# Exploring a nanobody's fit to a Bacillus 3D domain protein

The surface covered by this nanobody is made mostly of loops. It combines exposed backbone and polar side chains with tyrosine, leucine and methionine, and it lies in the C-terminal part of the target, a 3D domain-containing protein from the Bacillus cereus group. All structures and binding effects described here were computed rather than measured, and they may be mistaken.

Target sequence: KEEVKVQEVAKPKEEVKVQEVAKPKEEVKVQEVVKPKEEVKVQEEKAQEIAKAKEEAKAQEIAKAKEEAKAKEEAKAQEIAKAKEEAKAREIAKAKEEEKAREIAKAKEEEKAREIAKAKEESKNNIQSAKRELTVVATAYTADPSENGTYGGRVLTAMGHDLTVNPNMRIIAVDPKVIPLGSKVWVEGYGEAIAGDTGSAIKGNRIDVLMGTKSKAMNWGRQTVKVKIL

Starting nanobody: QVKLQESGGGLVQPGGSLRLSCASSVPVFTFFIMGWYRQAPGKQRELVAGIFMGGATIYADSVKGRFTISRDDAKNTVFLQMNSLTTEDTAVYYCNARTGGHSDGEDYWGQGTQVTVSS

The predicted pose of the binder on its target:
């Protein structure tokens, strides 16, 4: 922090008044010799007293200036100490806020983990209580408009799901005579899905699983999997 | 062989109503989607409304709130109730049905029925 300028104290000029000494008028010759010597001594003693008072006044001004300089140094030191305390308090407050933010982030991560674990347990319980199980041949398809009919520019399922906006939706195409449209299912290797679509080649124990990209659909290929109707 | 037969078109005043019907030679619940397109002079054919196998419906923005599509499985018929008609609704309306699915099905079309909205 920048230092405060020290001001110089201007010294006042002091003029010493010379006293007049009145002369008695009596004898000219006698008066001249006697009086000059005595007057010089009295003026010399007054001059010494004035010089002494001047020295004491100067010493007091110097002492006052030293006291003011010391007070300025102490005030500056107090400002620096106060600034250090405020900087330390700000650093402590910042560290406390950072700790609080870490605790909140940790709590959010733990909550997310609990929600994931709960969803996983519910899925496991649903699969164990499935109404019916069957084995199907499963292929894959995508929502690419160049390979699909569109309605208003959108690829829509037999139940009206918008696959253009949701190309990774867990939807399968089914034969409705085998797996009723709207059924919740679990498909081995694919996960939980809705039987929400149909196709001309999707008859009997055959399904088609929706994949978000052509490469994922090609990687799925053609495979025999279990399907559980939940 | 799928055959679609439309009826209910005609001339109507602005603000009026018409009900279009499309009868199918096969059960309508077997179609992936069934519905209506329209084509006005000098314009491309556009989707008006559709009803999916699962019962969900779609509508063009220009007809939402005014038109209602419905399906009667016992009569093998799909209906389009058109209310609050304007001159902009003047077009030939075509019934359409799609078999199979969105990627591998076949489309069937009616002959079209004229709807004219005029004072």
């Amino acid at each position: 922090k920048e230092e405060v300028k020290v001001q110089e104290v201007a010294k006042p000029k002091e003029e010493v008044k010379v006293q007049e000494v009145a002369k008695p008028k009596e004898e000219v010759k006698v008066q001249e010799v006697v009086k000059p010597k005595e007057e010089v001594k009295v003026q010399e003693e007054k001059a010494q007293e004035i010089a002494k008072a001047k020295e004491e006044a100067k010493a007091q001004e110097i002492a006052k200036a030293k006291e003011e300089a010391k007070a300025k140094e102490e005030a500056k030191a107090q400002e620096i100490a106060k600034a250090k305390e405020e900087a330390k308090a700000r650093e402590i407050a910042k560290a406390k806020e950072e700790e609080k933010a870490r605790e909140i982030a940790k709590a959010k991560e733990e909550e997310k983990a609990r929600e994931i674990a709960k969803a996983k347990e519910e899925s496991k319980n649903n699969i164990q209580s499935a109404k019916r199980e069957l084995t199907v041949v499963a292929t894959a398809y995508t929502a690419d408009p160049s390979e699909n009919g569109t309605y208003g520019g959108r690829v829509l399922t037999a139940m009206g799901h918008d696959l253009t906006v949701n190309p990774n939706m867990r939807i399968i195409a089914v034969d409705p005579k085998v797996i009723p449209l709207g059924s919740k299912v679990w498909v081995e290797g694919y996960g939980e899905a809705i039987a929400g679509d149909t196709g001309s080649a999707i008859k009997g124990n055959r399904i088609d699983v929706l994949m978000g990209t052509k490469s994922k659909a090609m990687n799925w290929g053609r495979q025999t999997v279990k399907v559980k109707i939940l | 062989q799928v055959k679609l037969q439309e009826s209910g078109g005609g001339l109507v005043q602005p603000g009026g109503s018409l009900r279009l019907s499309c009868a199918s030679s096969v059960p309508v619940f077997t179609f992936f989607i069934m519905g209506w397109y329209r084509q006005a002079p000098g314009k491309q054919r556009e989707l008006v409304a559709g009803i999916f196998m699962g019962g969900a419906t779609i509508y063009a923005d220009s007809v939402k709130g005014r038109f209602t599509i419905s399906r009667d499985d016992a009569k093998n018929t799909v209906f389009l109730q058109m209310n609050s008609l304007t001159t902009e609704d003047t077009a030939v309306y075509y019934c359409n049905a799609r078999t199979g699915g969105h990627s591998d099905g076949e489309d069937y079309w009616g002959q079209g029925t004229q709807v004219t909205v005029s004072s």

Residues are numbered sequentially along each chain, without an antibody numbering scheme. At the start, the binder's CDR1 lay against the target's Tyr151, Thr157 and Ala158, while CDR2 covered the stretch from Leu156 to Gly160. In CDR3, His102 sat among the target's Tyr141, Asn148, Val155 and Asp197, hydrogen bonding to Asn148 and Asp197.

A script chose the swaps, all of them in the binder. Each round was built on and compared with the current lead, initially the starting nanobody.

## Round 1: Phe52Pro/Gly101Ala/Ser103Thr

Phe52Pro/Gly101Ala/Ser103Thr was predicted to be damaging. In CDR2, Phe52 had covered the target's Leu156, Ala158 and Gly160, whereas proline met Met159 and Gly160. In CDR3, Ala101 only grazed the target, as glycine had, and Thr103 added a backbone hydrogen bond to the target's Asn148.

The binder shifted, and its Gly100 lost a hydrogen bond to the target's Thr198. Proline's short, rigid ring may have been a poor substitute for phenylalanine, though any of the swaps could have contributed.

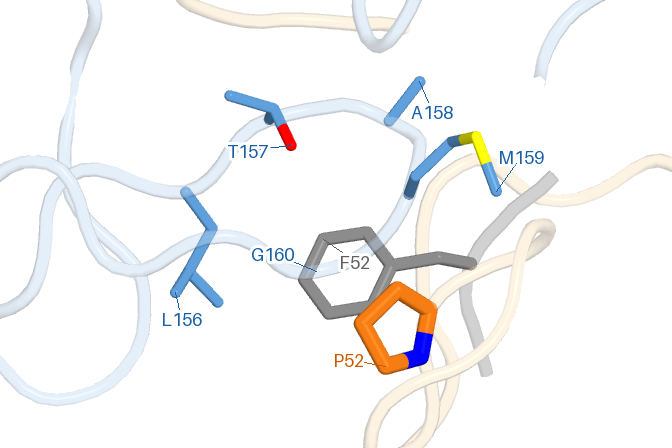
Phe52Pro beside target residues Leu156 to Gly160, with the old side chain gray, the new one orange and the target blue. Throughout, dashed lines are the polar contacts of just the one model drawn; some don't hold up in repeat predictions, and the text doesn't count them.

## Round 2: Phe52Leu/Gly54Ala/Ser103Gly

Predicted binding improved with Phe52Leu/Gly54Ala/Ser103Gly. Leu52 kept only the contact with the target's Leu156, a natural hydrophobic pairing. Nearby in CDR2, Ala54 preserved glycine's backbone hydrogen bond to the target's Ala158 and added contact with Met159.

Gly103 traded serine's contact with the target's Asn148 for a backbone hydrogen bond to Glu147, perhaps helped by glycine's flexibility. Although some hydrogen bonds disappeared elsewhere, all three swaps were carried into the new lead.

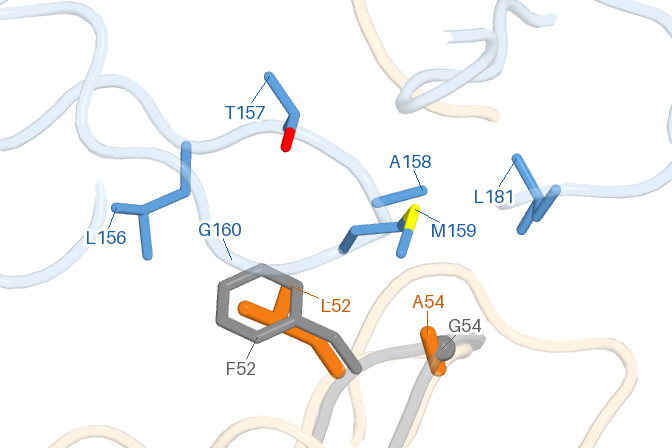
Phe52Leu and Gly54Ala with the target's Leu156, Ala158 and Met159.

## Round 3: Phe32Arg/Ala56Ile/Asp104Gln

Phe32Arg/Ala56Ile/Asp104Gln sharply reduced predicted binding. Phe32, in CDR1, had rested against the target's Tyr151, Thr157 and Ala158. Arginine formed a salt bridge with Asp197 and hydrogen bonds to Tyr151 and the Leu156 backbone. In CDR2, Ile56 pressed more closely on the target's Met159 than alanine had.

However, Gln104 in CDR3 lost the backbone hydrogen bond to the target's Ser200, and the binder's Ala54 and Gly100 lost theirs too. Burying a charge means stripping away water, a cost the salt bridge may not have repaid.

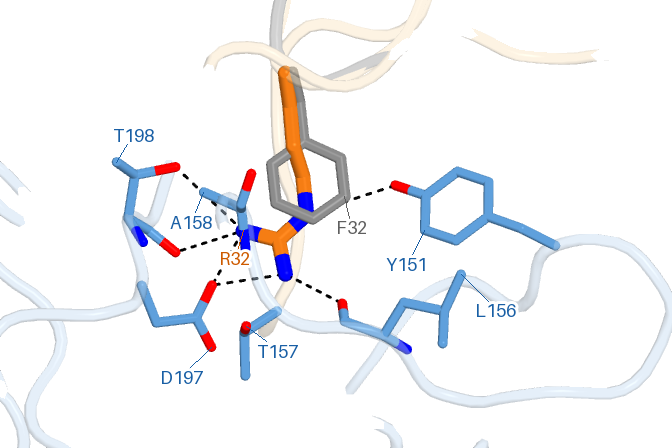
Phe32Arg among the target's Tyr151, Leu156, Thr157, Ala158 and Asp197.

## Round 4: Phe32Ser/Ile33Arg/Gly101Asn

The combination Phe32Ser/Ile33Arg/Gly101Asn was predicted to be severely damaging. Ser32 gave up the ring's contacts and merely brushed the target's Thr198. Next door, Arg33 kept isoleucine's contact with the target's Tyr151 and bonded to the Thr150 backbone.

Asn101 reached the target's Thr157 and Ala158, previously covered by the binder's Phe32, and hydrogen bonded to Asp197 and Gly149. These polar additions apparently could not replace a broad hydrophobic surface.

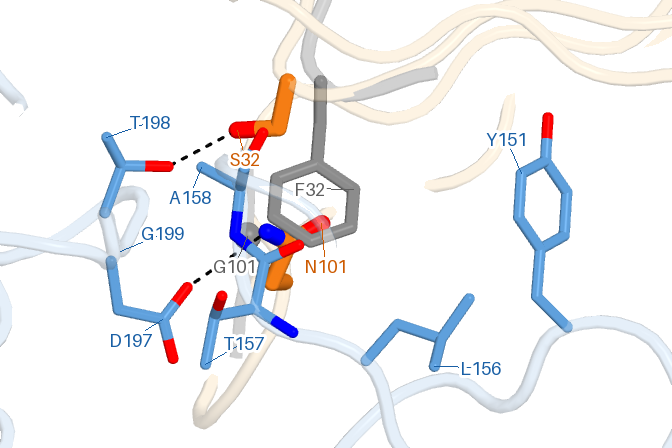
Gly101Asn and Phe32Ser near the target's Thr157, Ala158, Asp197 and Thr198.

## Round 5: Phe32Asn/Ala54Trp/Gly103Leu

With Phe32Asn/Ala54Trp/Gly103Leu, predicted binding fell steeply. The variant could not be placed reliably on the target, so its contacts are unknown. It had lost the ring at position 32 and gained bulk at two positions whose backbones had bonded to the target's Ala158 and Glu147. Either lost packing or crowding could have been responsible.

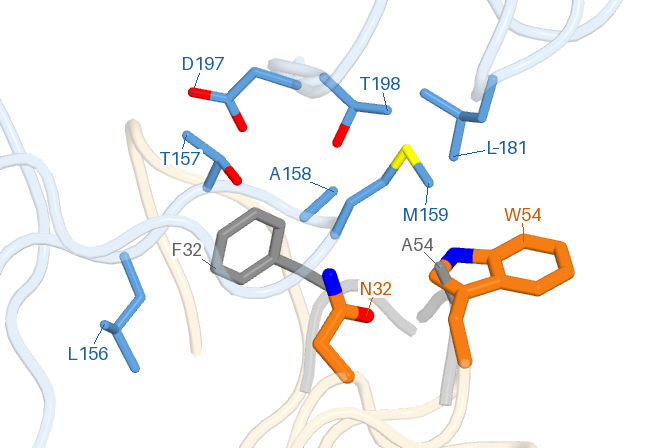
Phe32Asn and Ala54Trp with the target's Thr157, Ala158, Met159 and Leu181.

## Round 6: Ala54Gly/Gly100Ser/Gly103Pro

Ala54Gly/Gly100Ser/Gly103Pro reduced predicted binding. Gly54 still bonded to the target's Ala158 but no longer reached Met159. In CDR3, Ser100 lost glycine's hydrogen bond to the target's Thr198.

Pro103 touched the target's Glu147 without the earlier backbone bond, consistent with proline having no amide hydrogen to donate. Its neighbours suffered too: His102 lost contact with the target's Tyr141, and Asp104 lost its bond to Ser200.

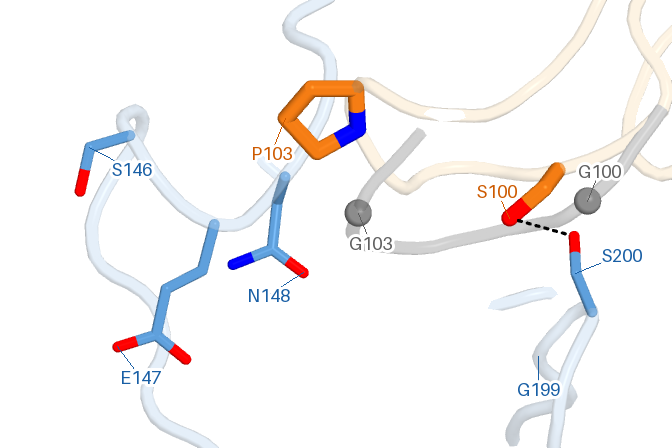
Gly103Pro and Gly100Ser near the target's Glu147, Gly199 and Ser200, with the old binder laid onto the new pose.

## Round 7: Ile33Leu/Arg98Ser/Gly105Val

Ile33Leu/Arg98Ser/Gly105Val was predicted to be advantageous. All three positions lay near the target's Tyr151. Leu33 retained isoleucine's contact with that ring. At the base of CDR3, Ser98 hydrogen bonded to it, as arginine had, and also sat snugly against it. Val105 lightly touched Tyr151 and Gly149, where glycine had made no lasting contact.

The binder's Gly100 and Gly101 gained backbone bonds to the target's Tyr151 and Gly149 respectively, while CDR3 lost bonds to Thr198. A shorter residue at 98 may have let the loop settle around the tyrosine. All three swaps joined the current lead.

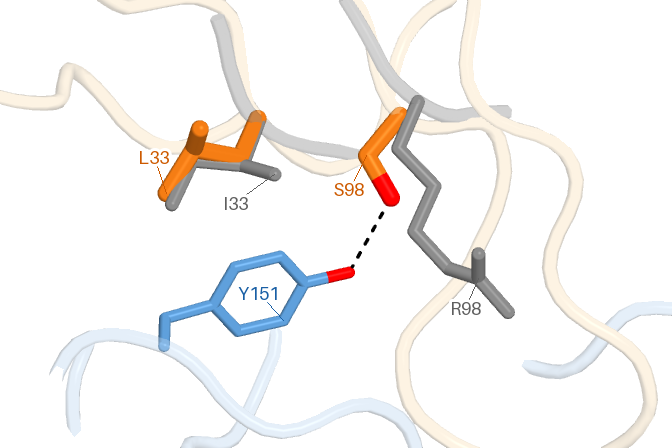
Arg98Ser and Ile33Leu around the target's Tyr151.

## Round 8: Phe31Ile/Leu33Phe

The CDR1 pair Phe31Ile/Leu33Phe improved predicted binding. Position 31 had no persistent contact with the target before or after. Phe33 met the target's Tyr151, as leucine had, but offered a broader aromatic surface.

Elsewhere, the binder's Leu52, Ile58 and Val105 gained contacts with the target's Leu156, Tyr151 and Gly149 respectively, at the expense of two CDR3 hydrogen bonds. Phe33 is the more obvious explanation, although an indirect effect of Ile31 remains possible. Both were kept.

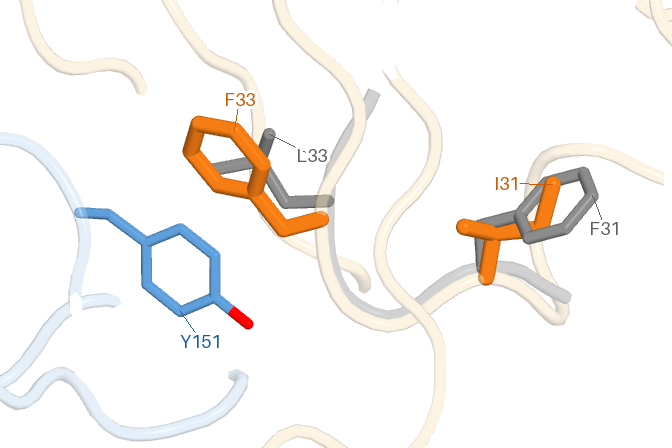
Leu33Phe and Phe31Ile shown with the target's Tyr151.

## Round 9: Ala54Ile/Ile58Gln/Ser98Ile

Predicted binding was greatly reduced by Ala54Ile/Ile58Gln/Ser98Ile. No dependable model of the complex emerged, leaving only the old contacts as clues. Ile54 added branching beside the target's Ala158 and Met159. Gln58 put a polar group where CDR2 had met the target's Tyr151 and Leu156, and Ile98 removed a hydroxyl able to bond with Tyr151. Any of these might have upset the fit.

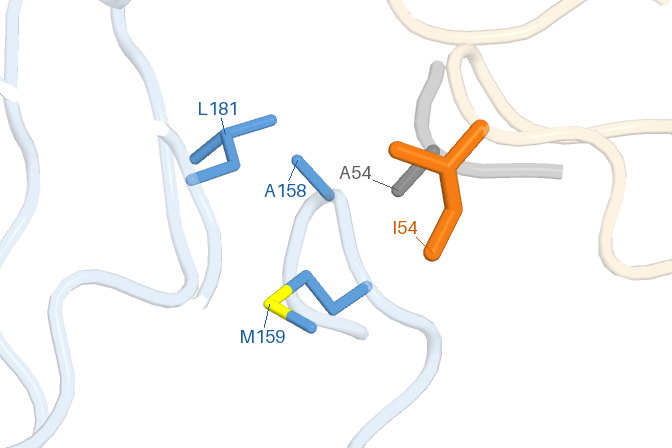
Ala54Ile beside the target's Ala158, Met159 and Leu181.

## Round 10: Ile58Leu/Gly103Ser/Val105Gly

Ile58Leu/Gly103Ser/Val105Gly was predicted to be damaging. Leu58 stayed against the target's Leu156 but lost Tyr151, suggesting that shape mattered as well as hydrophobicity. Ser103 preserved the backbone bond to the target's Glu147, while Gly105 gave up valine's contact with Gly149. The losses at 58 and 105 therefore seemed the likelier causes.

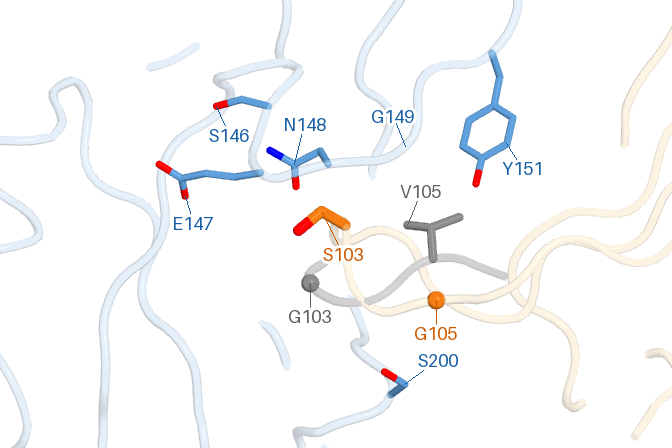
Gly103Ser and Val105Gly near the target's Glu147, Gly149 and Ser200.

## Round 11: Phe32His/Phe33Ile/Ser98Arg

A large drop in predicted binding followed Phe32His/Phe33Ile/Ser98Arg. His32 kept contact with the target's Thr157 and Ala158 and hydrogen bonded to Thr198 and the Leu156 backbone, but it lost Tyr151. Ile33 and Arg98 still touched that tyrosine, although arginine's hydrogen bond went to the target's Thr150 backbone instead.

The binder's Gly101 and Val105 both lost their hold on the target's Gly149. With two earlier swaps undone alongside the histidine change, the cause could not be narrowed to one position.

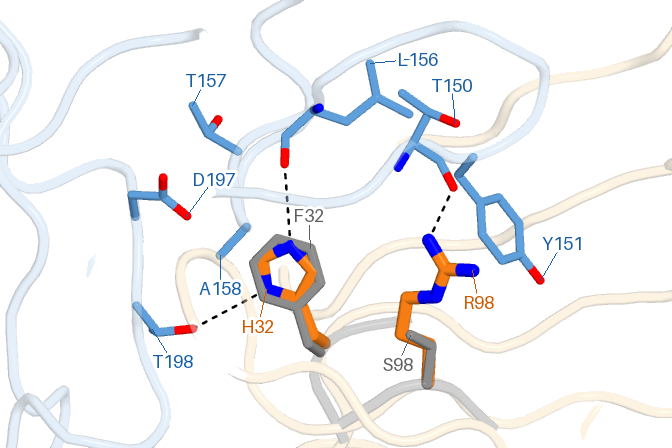
Phe32His and Ser98Arg with the target's Thr150, Tyr151, Leu156 and Thr198.

## Round 12: Phe33Tyr/Val105Gly

For Phe33Tyr/Val105Gly, predicted binding was reduced. Tyr33 lay against the target's Tyr151 much as phenylalanine had, while Gly105 lost the contact with Gly149. Val105Gly had also featured in round 10, which suggests that valine was useful, though tyrosine's extra hydroxyl may have carried its own cost.

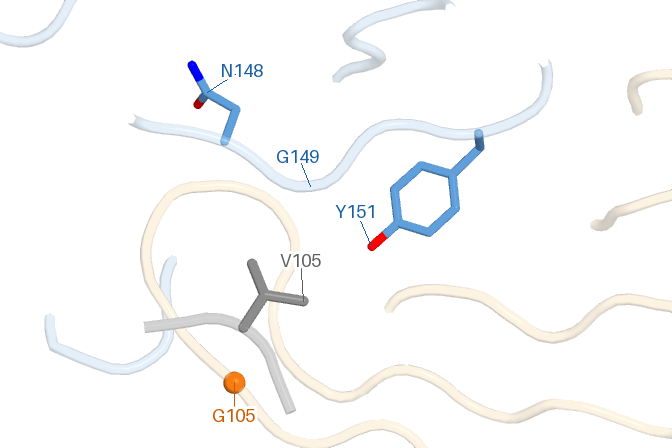
Val105Gly near the target's Asn148, Gly149 and Tyr151.

## Round 13: Ala54Gly/Gly100Ser

Ala54Gly/Gly100Ser was predicted to be tolerated, with binding essentially unchanged. Gly54 kept the backbone bond to the target's Ala158 but lost Met159. Ser100 turned a glancing contact with the target's Ser200 into a closer one with a hydrogen bond, so the effects may have cancelled.

The current lead was retained. This result also cast suspicion on Pro103 in round 6, although that round had used an earlier lead.

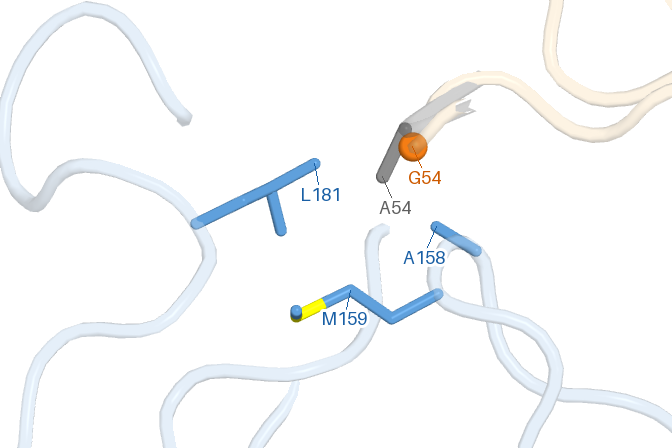
Ala54Gly next to the target's Ala158, Met159 and Leu181.

## Round 14: Phe32Ile/Leu52Phe/Gly100Arg

Phe32Ile/Leu52Phe/Gly100Arg was predicted to be highly damaging. Its position on the target was too uncertain to reveal contacts. Isoleucine may not have matched the ring's reach across the target's Tyr151, Thr157 and Ala158, and Arg100 may have crowded Gly199 and Ser200. Phe52 had been accommodated beside the target's Leu156 in the starting design, making it a less likely sole cause.

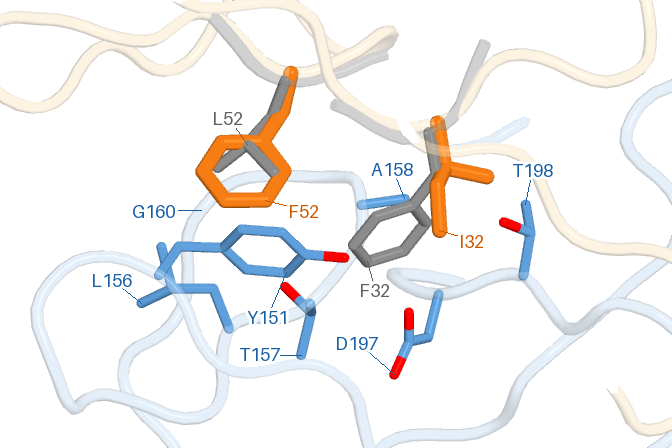
Phe32Ile and Leu52Phe near the target's Tyr151, Leu156 and Ala158, with the variant laid onto the earlier design's pose.

## Round 15: Phe32His/Ala54Gly/Ser98Arg

Phe32His/Ala54Gly/Ser98Arg greatly reduced predicted binding. As in round 11, His32 gained polar bonds but lost the target's Tyr151, and Arg98 bonded to Thr150 instead of the tyrosine. The binder's Ile58 also lost touch with that ring, and Gly54 lost the target's Met159.

Since Gly54 had been tolerated in round 13, the shared His32 and Arg98 were the stronger suspects. Keeping Phe33 was not enough to offset them.

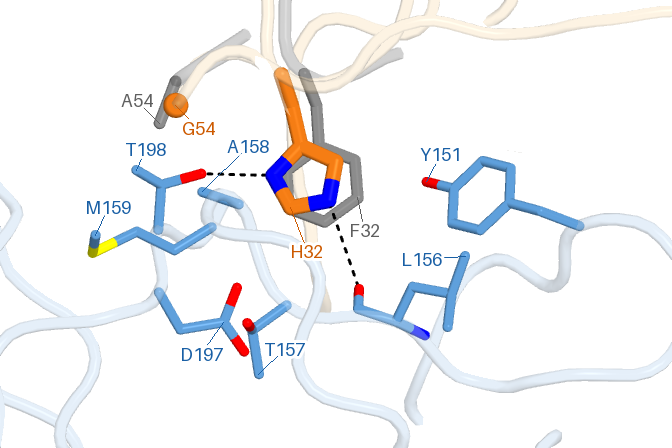
Phe32His and Ala54Gly with the target's Tyr151, Leu156, Ala158, Met159 and Thr198.

## What this target wants from a binder

The best design came from round 8 and carried Phe31Ile/Ile33Phe/Phe52Leu/Gly54Ala/Arg98Ser/Ser103Gly/Gly105Val relative to the start. Its predicted binding was greatly improved, and its interface was modelled with confidence.

Final nanobody: QVKLQESGGGLVQPGGSLRLSCASSVPVFTIFFMGWYRQAPGKQRELVAGILMAGATIYADSVKGRFTISRDDAKNTVFLQMNSLTTEDTAVYYCNASTGGHGDVEDYWGQGTQVTVSS

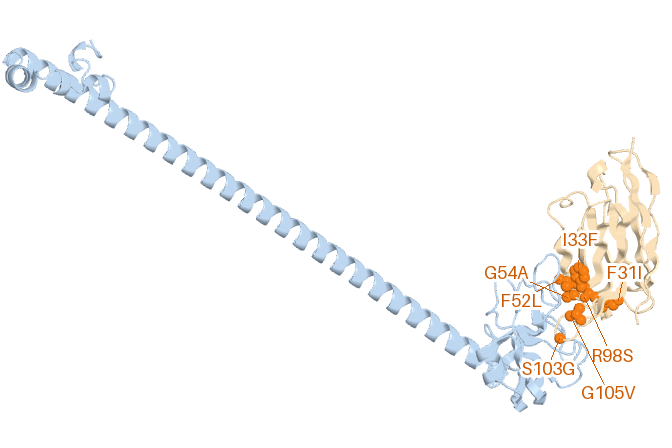
The final complex, with the target pale blue, the binder pale orange and side chains that differ from the start shown as orange spheres.

The predictions favor surrounding the target's Tyr151 with the binder's Phe32, Phe33 and Ile58, plus a small hydrogen bonding serine at 98. Every variant that replaced Phe32 fared far worse, although each carried other swaps too.

In CDR2, they favor leucine at 52 against the target's Leu156, and alanine or glycine at 54, where the backbone bonds to Ala158. The binder's Met53, against the target's Leu181 and Thr198, was never varied.

In CDR3, the favored arrangement has glycine or serine at 100, glycine at 101 and 103 with backbone bonds to the target's Gly149 and Glu147, and valine at 105 against Gly149. Asp104 bonds through its backbone to the target's Ser200. His102, also never varied, hydrogen bonds to the target's Asn148 and Asp197 and looks like the polar anchor.

Because swaps always came in groups, these preferences are inferences. They argue against bulk at 54, proline at 52 or 103, and giving up the ring at 32 for extra hydrogen bonds or a salt bridge.